The target is a ribosomal protein eL8/eL30/eS12/Gadd45 domain-containing protein from Nitrososphaerota.

Target sequence: MAKLLEKTLKDAIKENNHVIGTKQVMSSIKSSKLVIISKSIPSSTIQQIEDNTKKENIPLLHFEGTSIMLGKLCGLQFRVSTISLKSLSNTNIQAILKESETK

Starting antibody Fv, numbered sequentially along each chain: VH: QVQLVQSGAEVKKPGSSVKVSCKASGGTFTNFDIHWVRQAPGQGLEWIGRISGYSGYINYNQKFKGRATITADKSTSTAYMELSSLRSEDTAVYYCAREIHLSPGYLNYWGQGTLVTVSS VL: QIQLTQSPSSLSASVGDRVTITCSASSSVSGSYWYQQKPGKAPKAWIYYTDLLQSGVPSRFSGSGSGTDYTLTISSLQPEDFATYYCQQLSGLSVTFGGGTKVEIK

Folding the sequences together gives this model.
């Protein structure tokens, strides 16, 4: 279960340190500290996100779930296909990485 | 644990092709890119290209476009690099290396290398 | 295409010396990555995001820099540090390596 990711997402939303939506995330990519995408994203959009995050050295997390599941993890009443976090420490990013690689 | 295990050394004639494999174990293949990097004897590192384990999208160093073909098989967590029209200056150790999407730019694990010798 | 100039190409130093290796990019980049390679072995990941040490890398290693100029520093050289060090950058979707710096025992 993505316990640390859930807390991180909910805290970011509470503090308004996030951007939701593929188009909005892409236009603000340089200010992002982490980008998270759901499995519900079309393949051509995935390529664009991968290219943009790599060009800007932005960590990219492939959330193992649908946009409905990601929306629920954020504590929101709607689907989230793509979300970015604007403020997140490297220590927290590495902790999220470790959680995502759970055995 | 993370491992990248490459196919064995090869001796090739000029004009032929070579295909090197790189099997990744540990971690989730769709969370990283596989890069190919070569090193000629006594020389530095030269990037050939990369493939995304998630999307399958490929980027090549322009020097190798038209000669290098990078592929991957998600079901076996294996990447391949094929270099055609081999010349003596293609003699090198060929490495695969992985880049986790959560740590972009960073090649944190490397395969053991595959020596390809091109001689007549 | 970005070009990386790594200096010096080689150096001789004694155990205990402070060693500094530089890497200059032809245009601004967002950070640097460093690799250590010993003869006959694959490169090992060493420093990422300019100044973060790979797990297991001794604290005598440090990285710094911004824009076009980056450095790797060894505060007190140890026998196991004699190796070749490569800097690496991303330029768009391309990867470029510096020419390497061979650190030899004096």
């Amino acid at each position: 279960m993505a316990k640390l990711l859930e807390k991180t997402l909910k805290d970011a939303i509470k503090e308004n340190n996030h951007v939701i939506g593929t188009k909005q995330v892409m236009s603000s990519i340089k200010s992002s500290k982490l980008v998270i995408i759901s499995k519900s994203i079309p393949s051509s959009t995935i390529q664009q996100i991968e290219d943009n995050t790599k060009k800007e050295n932005i960590p990219l997390l492939h959330f193992e779930g649908t946009s409905i599941m990601l929306g629920k993890l954020c504590g929101l009443q709607f689907r989230v296909s793509t979300i970015s976090l604007k403020s997140l420490s490297n220590t927290n990013i590495q902790a999220i990485l470790k959680e995502s690689e759970t055995k | 644990q993370v491992q990248l295990v490459q196919s064995g050394a090869e001796v090739k004639k000029p004009g032929s092709s070579v295909k090197v494999s790189c099997k990744a174990s540990g971690g989730t293949f769709t969370n990283f890119d596989i890069h190919w990097v070569r090193q000629a004897p006594g020389q530095g590192l030269e990037w050939i290209g990369r493939i995304s384990g998630y999307s399958g999208y490929i980027n090549y160093n322009q020097k190798f476009k038209g000669r290098a073909t990078i592929t991957a098989d998600k079901s076996t967590s294996t990447a391949y690099m094929e270099l055609s029209s081999l010349r003596s200056e293609d003699t090198a150790v060929y490495y695969c290396a992985r880049e986790i999407h959560l740590s972009p730019g960073y090649l944190n694990y490397w395969g053991q290398g595959t020596l390809v010798t091109v001689s007549s | 295409q970005i070009q990386l100039t790594q200096s010096p190409s080689s150096l001789s130093a004694s155990v205990g010396d402070r060693v500094t290796i530089t890497c200059s990019a032809s245009s601004s980049v967002s950070g640097s990555y460093w690799y250590q390679q010993k003869p006959g072995k694959a490169p090992k990941a060493w420093i990422y995001y300019t100044d973060l040490l790979q797990s297991g890398v001794p604290s005598r290693f440090s990285g710094s820099g911004s824009g076009t100029d980056y450095t790797l520093t060894i505060s007190s050289l140890q026998p196991e540090d004699f190796a070749t060090y490569y800097c690496q950058q991303l330029s768009g979707l391309s990867v470029t390596f510096g020419g390497g710096t061979k650190v030899e025992i004096k």

All structures and binding outcomes here are computed predictions, not laboratory measurements.

Trial 1 combines heavy Y57D in CDR-H2 with light Y33F in CDR-L1. With both in place, the binder is predicted to match the starting design, which remains the incumbent, the best design so far. Heavy D57 lies against target Q47 as the tyrosine does, but brings negative charge near target E50 and D51. Light F33 lacks the hydroxyl that hydrogen-bonds to target N57. Both changes look unfavorable, so the contacts do not explain the tie.

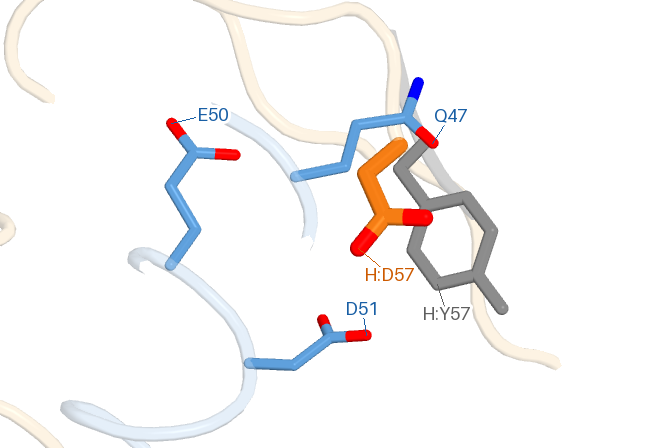
Heavy Y57D, with the old side chain gray, the new one orange, and target Q47, E50 and D51 blue. Here and below, any dashes link polar atoms that lie close in one sampled model; the text goes by what most predictions agree on, which may be fewer bonds.

Trial 2 makes heavy Y54H and S55R in CDR-H2, and predicted binding deteriorates sharply. The smaller histidine loses the tyrosine's packing against target I46 and H62. Arginine trades serine's hydrogen bond to target E50 for contact with Q47 and a salt bridge to D51, while light L52 gains contact with target Q94. The losses seem to outweigh the gains, though neither mutation can be singled out here.

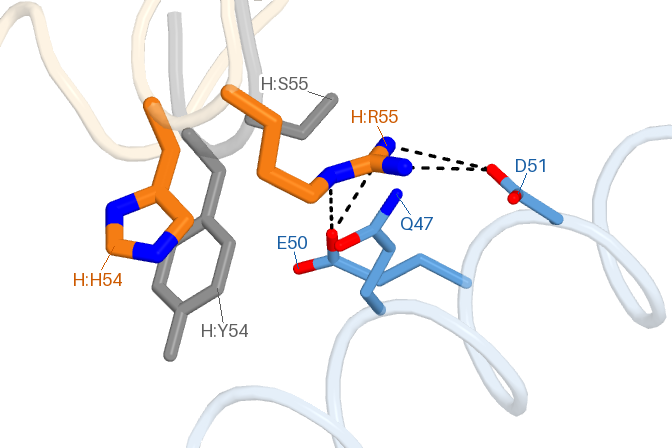
Heavy Y54H and S55R near target Q47, E50 and D51, with the old binder laid onto the new pose.

In trial 3, heavy L102V in CDR-H3 is modelled to perform far worse than the incumbent. Leucine rests on target L60, L61 and L97. Valine keeps the latter two and forms a backbone hydrogen bond with L60, but no longer packs against it. This hydrophobic patch probably needs more bulk and reach than valine offers.

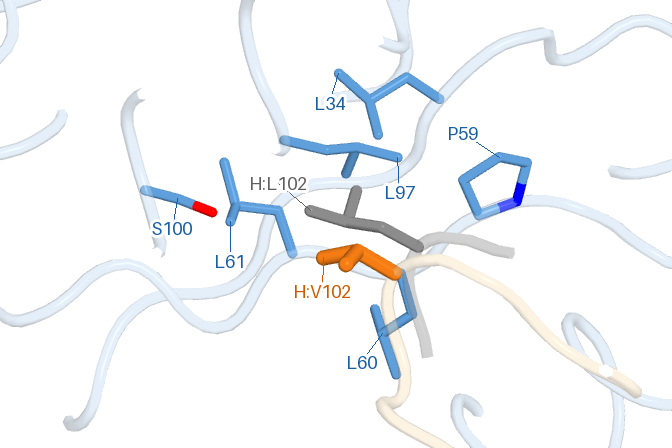
Heavy L102V beside target L60, L61 and L97.

Following heavy R50S in CDR-H2 and heavy P104Q in CDR-H3, the trial 4 binder is expected to bind far less tightly. In the incumbent, the arginine touches target K54 despite their like charges, and the proline sits against target N57 and P59. The variant cannot be placed reliably on the target, so its contacts are unknown. Losing proline's rigid ring may loosen the loop, but either mutation could be responsible.

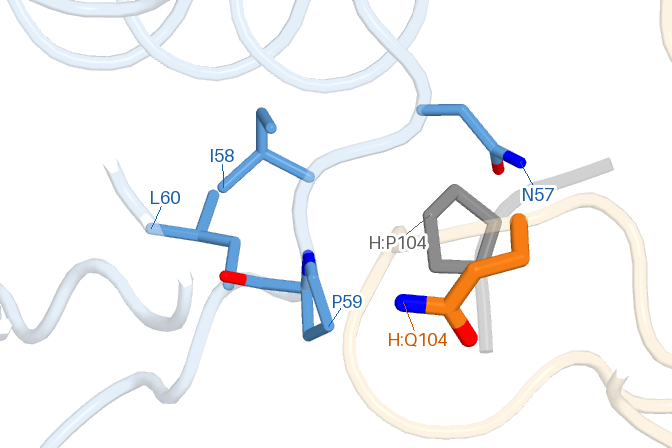
Heavy P104Q beside target N57, I58, P59 and L60.

Trial 5 pairs heavy L102T with heavy P104V, and the binder is predicted to fall far short of the incumbent. The original residues cover target N57, P59, L60, L61 and L97; no dependable binding geometry emerges for their replacements. Threonine is shorter and more polar than leucine, and valine lacks proline's backbone constraint, so both are plausible causes.

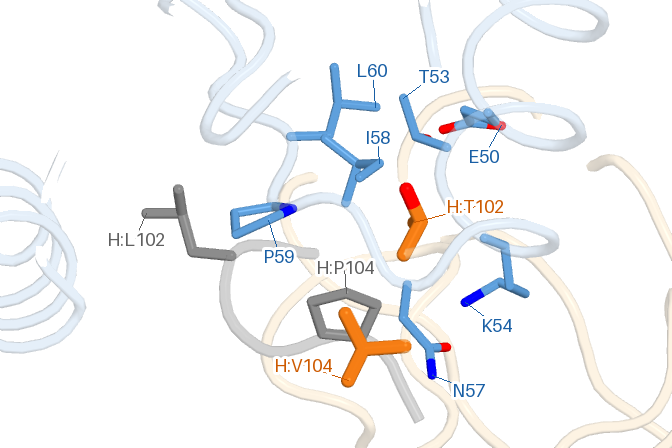
Heavy L102T and P104V near target N57, P59 and L60, with the variant laid onto the earlier design's pose.

For heavy I100L in CDR-H3, trial 6, predicted binding improves. Isoleucine only grazes target L97 and E101, whereas leucine settles against L97, and heavy E99 gains packing against target K54. Moving the branch one carbon farther from the backbone apparently gives the same hydrophobic volume a better fit. This variant becomes the incumbent.

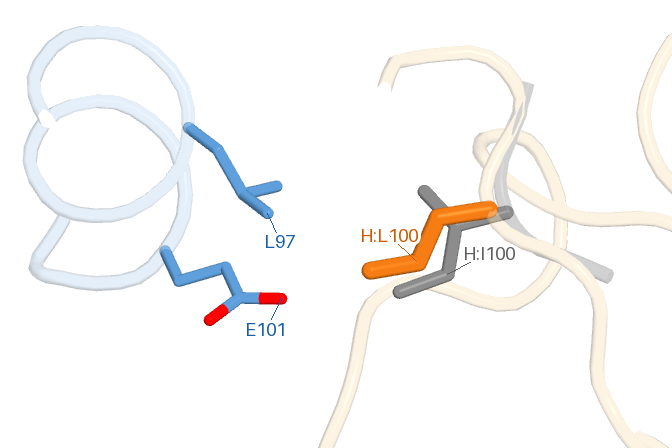
Heavy I100L beside target L97 and E101.

In trial 7, heavy G105S in CDR-H3 is computed to perform far worse than the incumbent. Glycine brushes target N57, serine makes no lasting contact, and heavy E99 loses its packing against target K54. These small changes hardly explain so large a drop; the loop may need a backbone conformation that favors glycine.

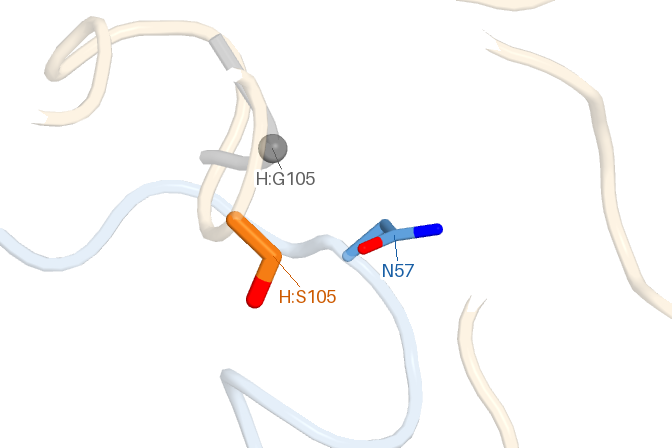
Heavy G105S near target N57.

Following heavy H101T in CDR-H3, the trial 8 binder is expected to bind less tightly. Both residues pair their backbone with that of target L60 and lie against target L60 and H62. Threonine adds a hydrogen bond to the L60 backbone but loses histidine's bond to H62, suggesting that the ring's polar reach is worth more.

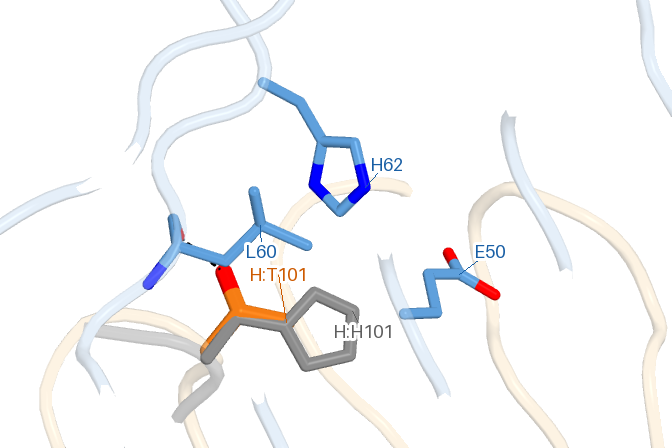
Heavy H101T beside target E50, L60 and H62.

With heavy L102F in place, in trial 9, the binder is predicted to roughly match the incumbent. The ring keeps target L61 and L97, exchanges packing against L60 for a backbone hydrogen bond, and reaches L34, P59, I93 and I96. Heavy R50 gains a salt bridge to target D51, but heavy E99 and L100 lose their packing against target K54 and L97, respectively. The larger residue may gain at its neighbors' expense, and leucine stays.

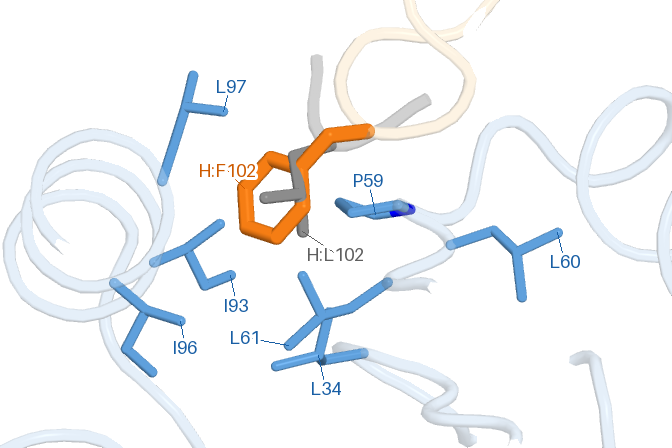
Heavy L102F among target L34, P59, L61, I93, I96 and L97.

For light L93N in CDR-L3, trial 10, modelled binding deteriorates. Leucine lies across target D51, K54 and K55. Asparagine hydrogen-bonds to D51 and still touches K54, but loses K55. Lysine has a long hydrocarbon stem, so even this charged patch may suit an aliphatic partner.

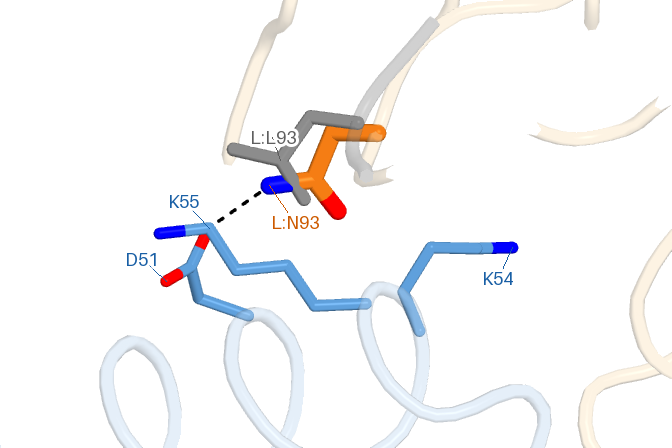
Light L93N beside target D51, K54 and K55.

In trial 11, heavy Y57R is predicted to perform better than the incumbent, and replaces it. Tyrosine here hydrogen-bonds to target Q47 and rests against Q47 and D51. Arginine stays against Q47 and forms a salt bridge with D51. Heavy S55 also gains a backbone hydrogen bond to target Q47, while heavy E99 loses packing against target K54. Charge complementarity probably helps, although the tie with aspartate in trial 1 warns that charge is not the whole explanation.

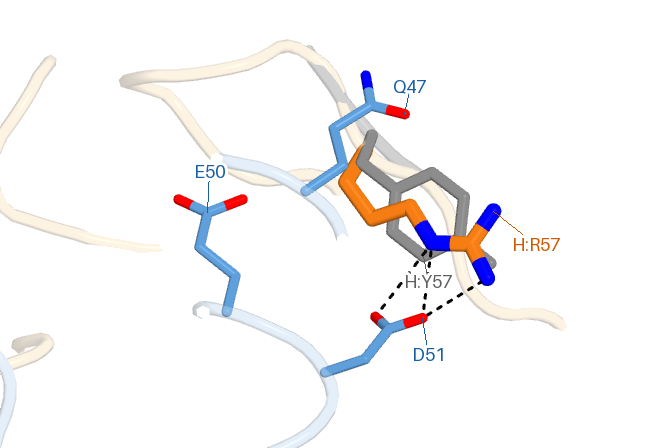
Heavy Y57R beside target Q47, E50 and D51.

Following heavy S55R alone, in trial 12, the binder is expected to bind far less tightly. Serine's hydrogen bonds to target Q47 and E50 give way to packing against target I46. A small hydroxyl seems to fit where a long cation cannot, even beside an acidic residue. This mutation may therefore account for some of the drop in trial 2.

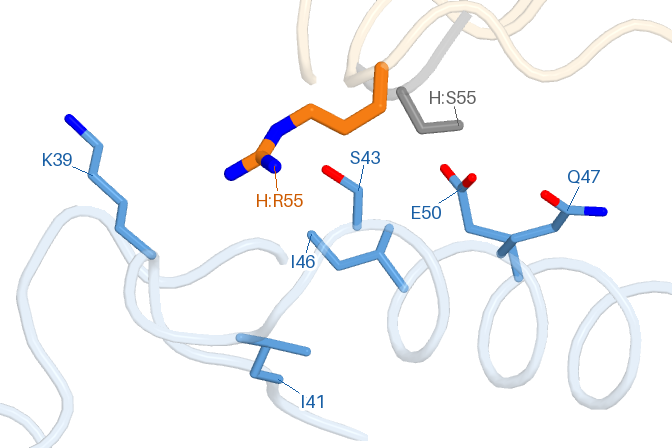
Heavy S55R near target I46, Q47 and E50.

With light L93H in place, the trial 13 binder is predicted to underperform the incumbent by a wide margin. Leucine's packing against target D51 and K55 becomes packing against E50 and K54, plus a hydrogen bond to D51. Heavy R57, light S30 and light L52 gain contacts, but heavy R50 loses packing against target K54, and heavy S52 and S55 lose hydrogen bonds to target E50 and Q47, respectively. Histidine seems to shift the whole binder at the expense of these CDR-H2 contacts.

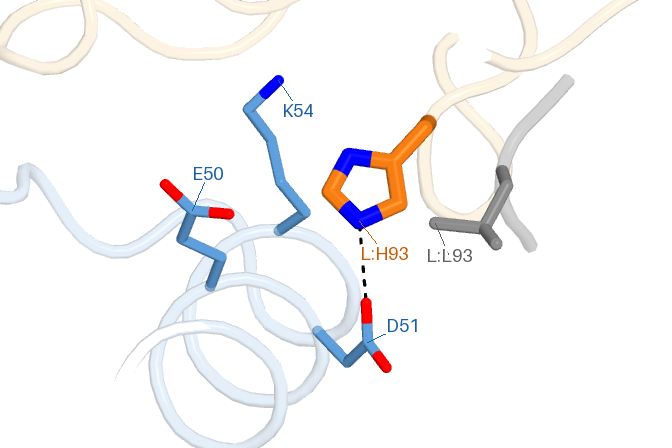
Light L93H near target E50, D51 and K54, with the old binder laid onto the new pose.

Trial 14 combines heavy R57S with light S30D in CDR-L1, and computed binding weakens. Heavy S57 only skims target Q47, E50 and D51, giving up the salt bridge, while light D30 loses serine's hydrogen bond to target N57. Either lost polar contact could explain the decline.

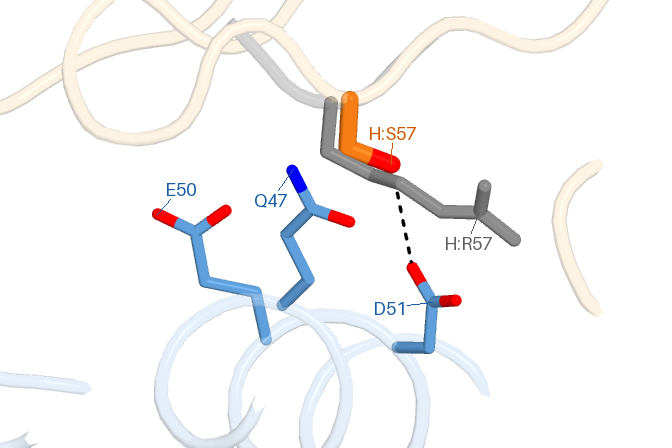
Heavy R57S beside target Q47, E50 and D51.

In trial 15, heavy E99D in CDR-H3 is modelled to perform on par with the incumbent, which stays. The glutamate forms a salt bridge with target K54 in the starting design but by now scarcely reaches it. Aspartate makes no stable contact, and light S30 gains a backbone hydrogen bond to target N57. Shortening a marginal side chain apparently costs little.

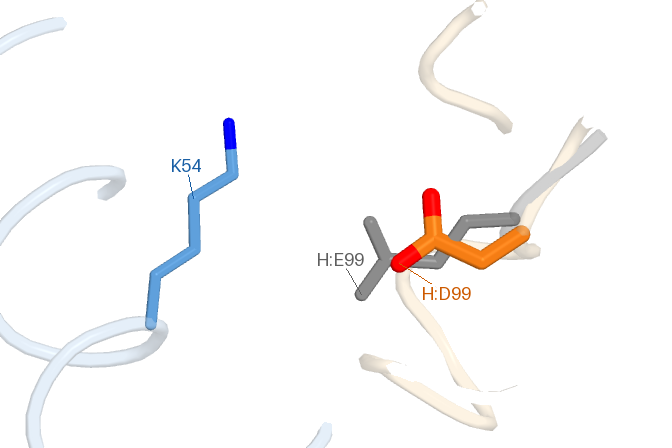
Heavy E99D near target K54.

Following light L93Y, in trial 16, the binder is expected to hold the target less tightly. Tyrosine leans on target K54 in place of D51 and K55, and heavy S55 loses its backbone hydrogen bond to target Q47. Like asparagine and histidine, it misses target K55, which suggests that leucine's shape suits this spot.

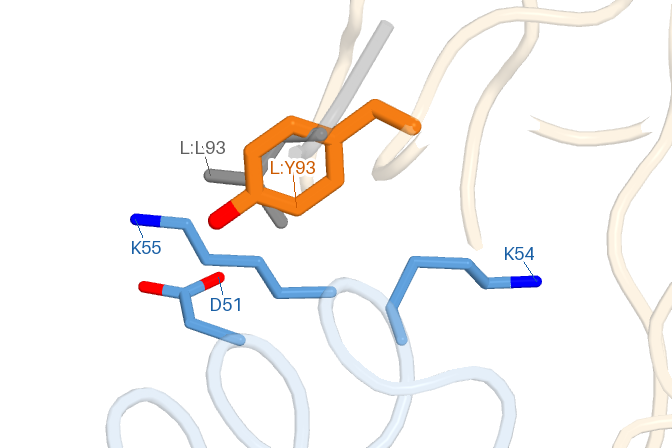
Light L93Y beside target D51, K54 and K55.

With heavy R50G in place, the trial 17 binder is predicted to roughly equal the incumbent, which is retained. Glycine removes both the packing against target K54 and the like charge beside it, while light L90 picks up contact with that lysine. These effects may cancel. Such tolerance hints that heavy P104Q is the costlier mutation in trial 4, though glycine is not serine.

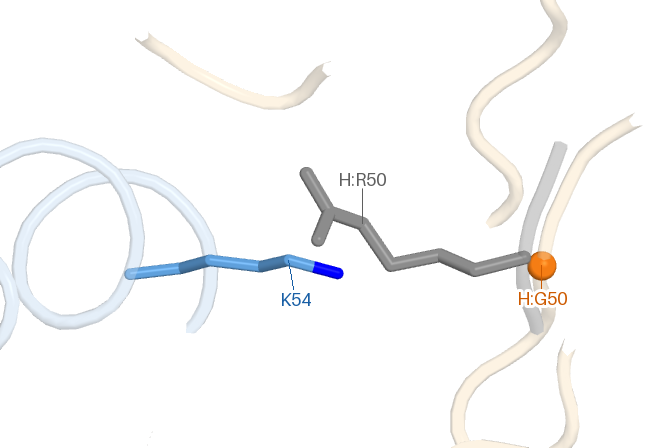
Heavy R50G near target K54.

Trial 18 makes heavy S103L and Y106N in CDR-H3, and predicted binding improves, giving a new incumbent. Leucine replaces serine's hydrogen bond to target Q94 with packing against Q94 and L97, and framework residue light Y48 now hydrogen-bonds to target Q94. Neither residue at heavy position 106 makes sustained target contact. The added hydrophobic coverage is a plausible cause, but an indirect effect of Y106N cannot be excluded.

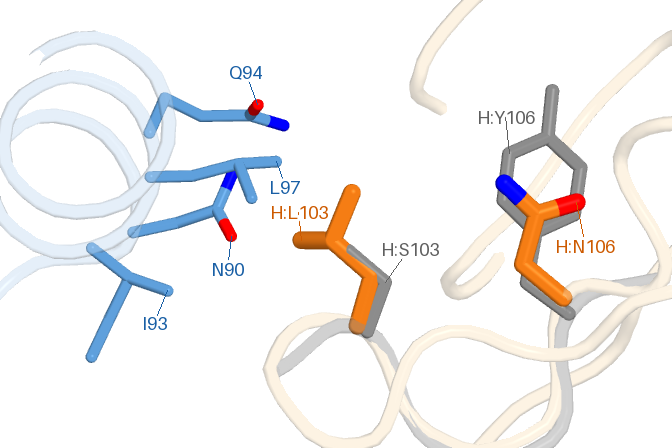
Heavy S103L and Y106N, with target N90, I93, Q94 and L97.

The best design overall carries heavy Y57R, I100L, S103L and Y106N. It is predicted to bind far better than the start, and its interface is modelled with confidence.

Final design: VH: QVQLVQSGAEVKKPGSSVKVSCKASGGTFTNFDIHWVRQAPGQGLEWIGRISGYSGRINYNQKFKGRATITADKSTSTAYMELSSLRSEDTAVYYCARELHLLPGNLNYWGQGTLVTVSS VL: QIQLTQSPSSLSASVGDRVTITCSASSSVSGSYWYQQKPGKAPKAWIYYTDLLQSGVPSRFSGSGSGTDYTLTISSLQPEDFATYYCQQLSGLSVTFGGGTKVEIK

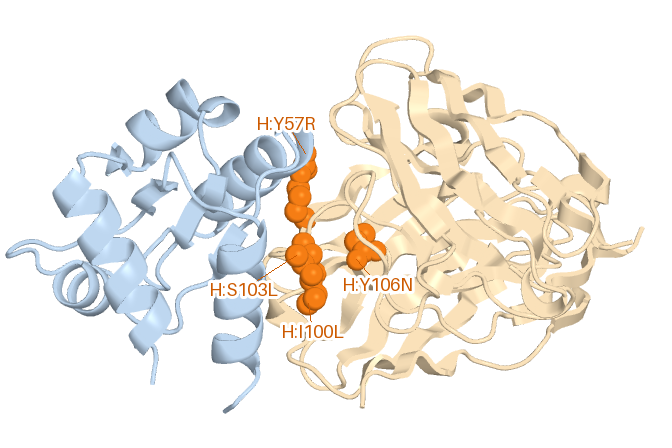
The final complex, with the target pale blue, the binder pale orange, and side chains that differ from the start as orange spheres.

Against this target, the predictions favor a CDR-H3 that pairs its backbone with the target strand at L60 and covers the nearby hydrophobic surface. That means histidine at heavy 101 to reach target H62, and leucines at heavy 100 and 102 around target L97, with phenylalanine an equal alternative at 102. Heavy L103, tested only alongside N106, extends this coverage. Heavy G105, and probably P104, are best preserved.

Along the target helix bearing Q47 to K55, the predictions favor arginine at heavy 57 for target D51, serine at heavy 55 for target E50, and leucine at light 93 across target D51 and K55. The best design also keeps heavy S52 on target E50, heavy Y54 on target I46 and H62, and the salt bridge from heavy D33 to target K54, though none is tested alone. Heavy 50 and 99 tolerate some change. The predictions disfavor short side chains at heavy 102, arginine at heavy 55, and polar or aromatic replacements at light 93, even when these bring a new hydrogen bond or salt bridge.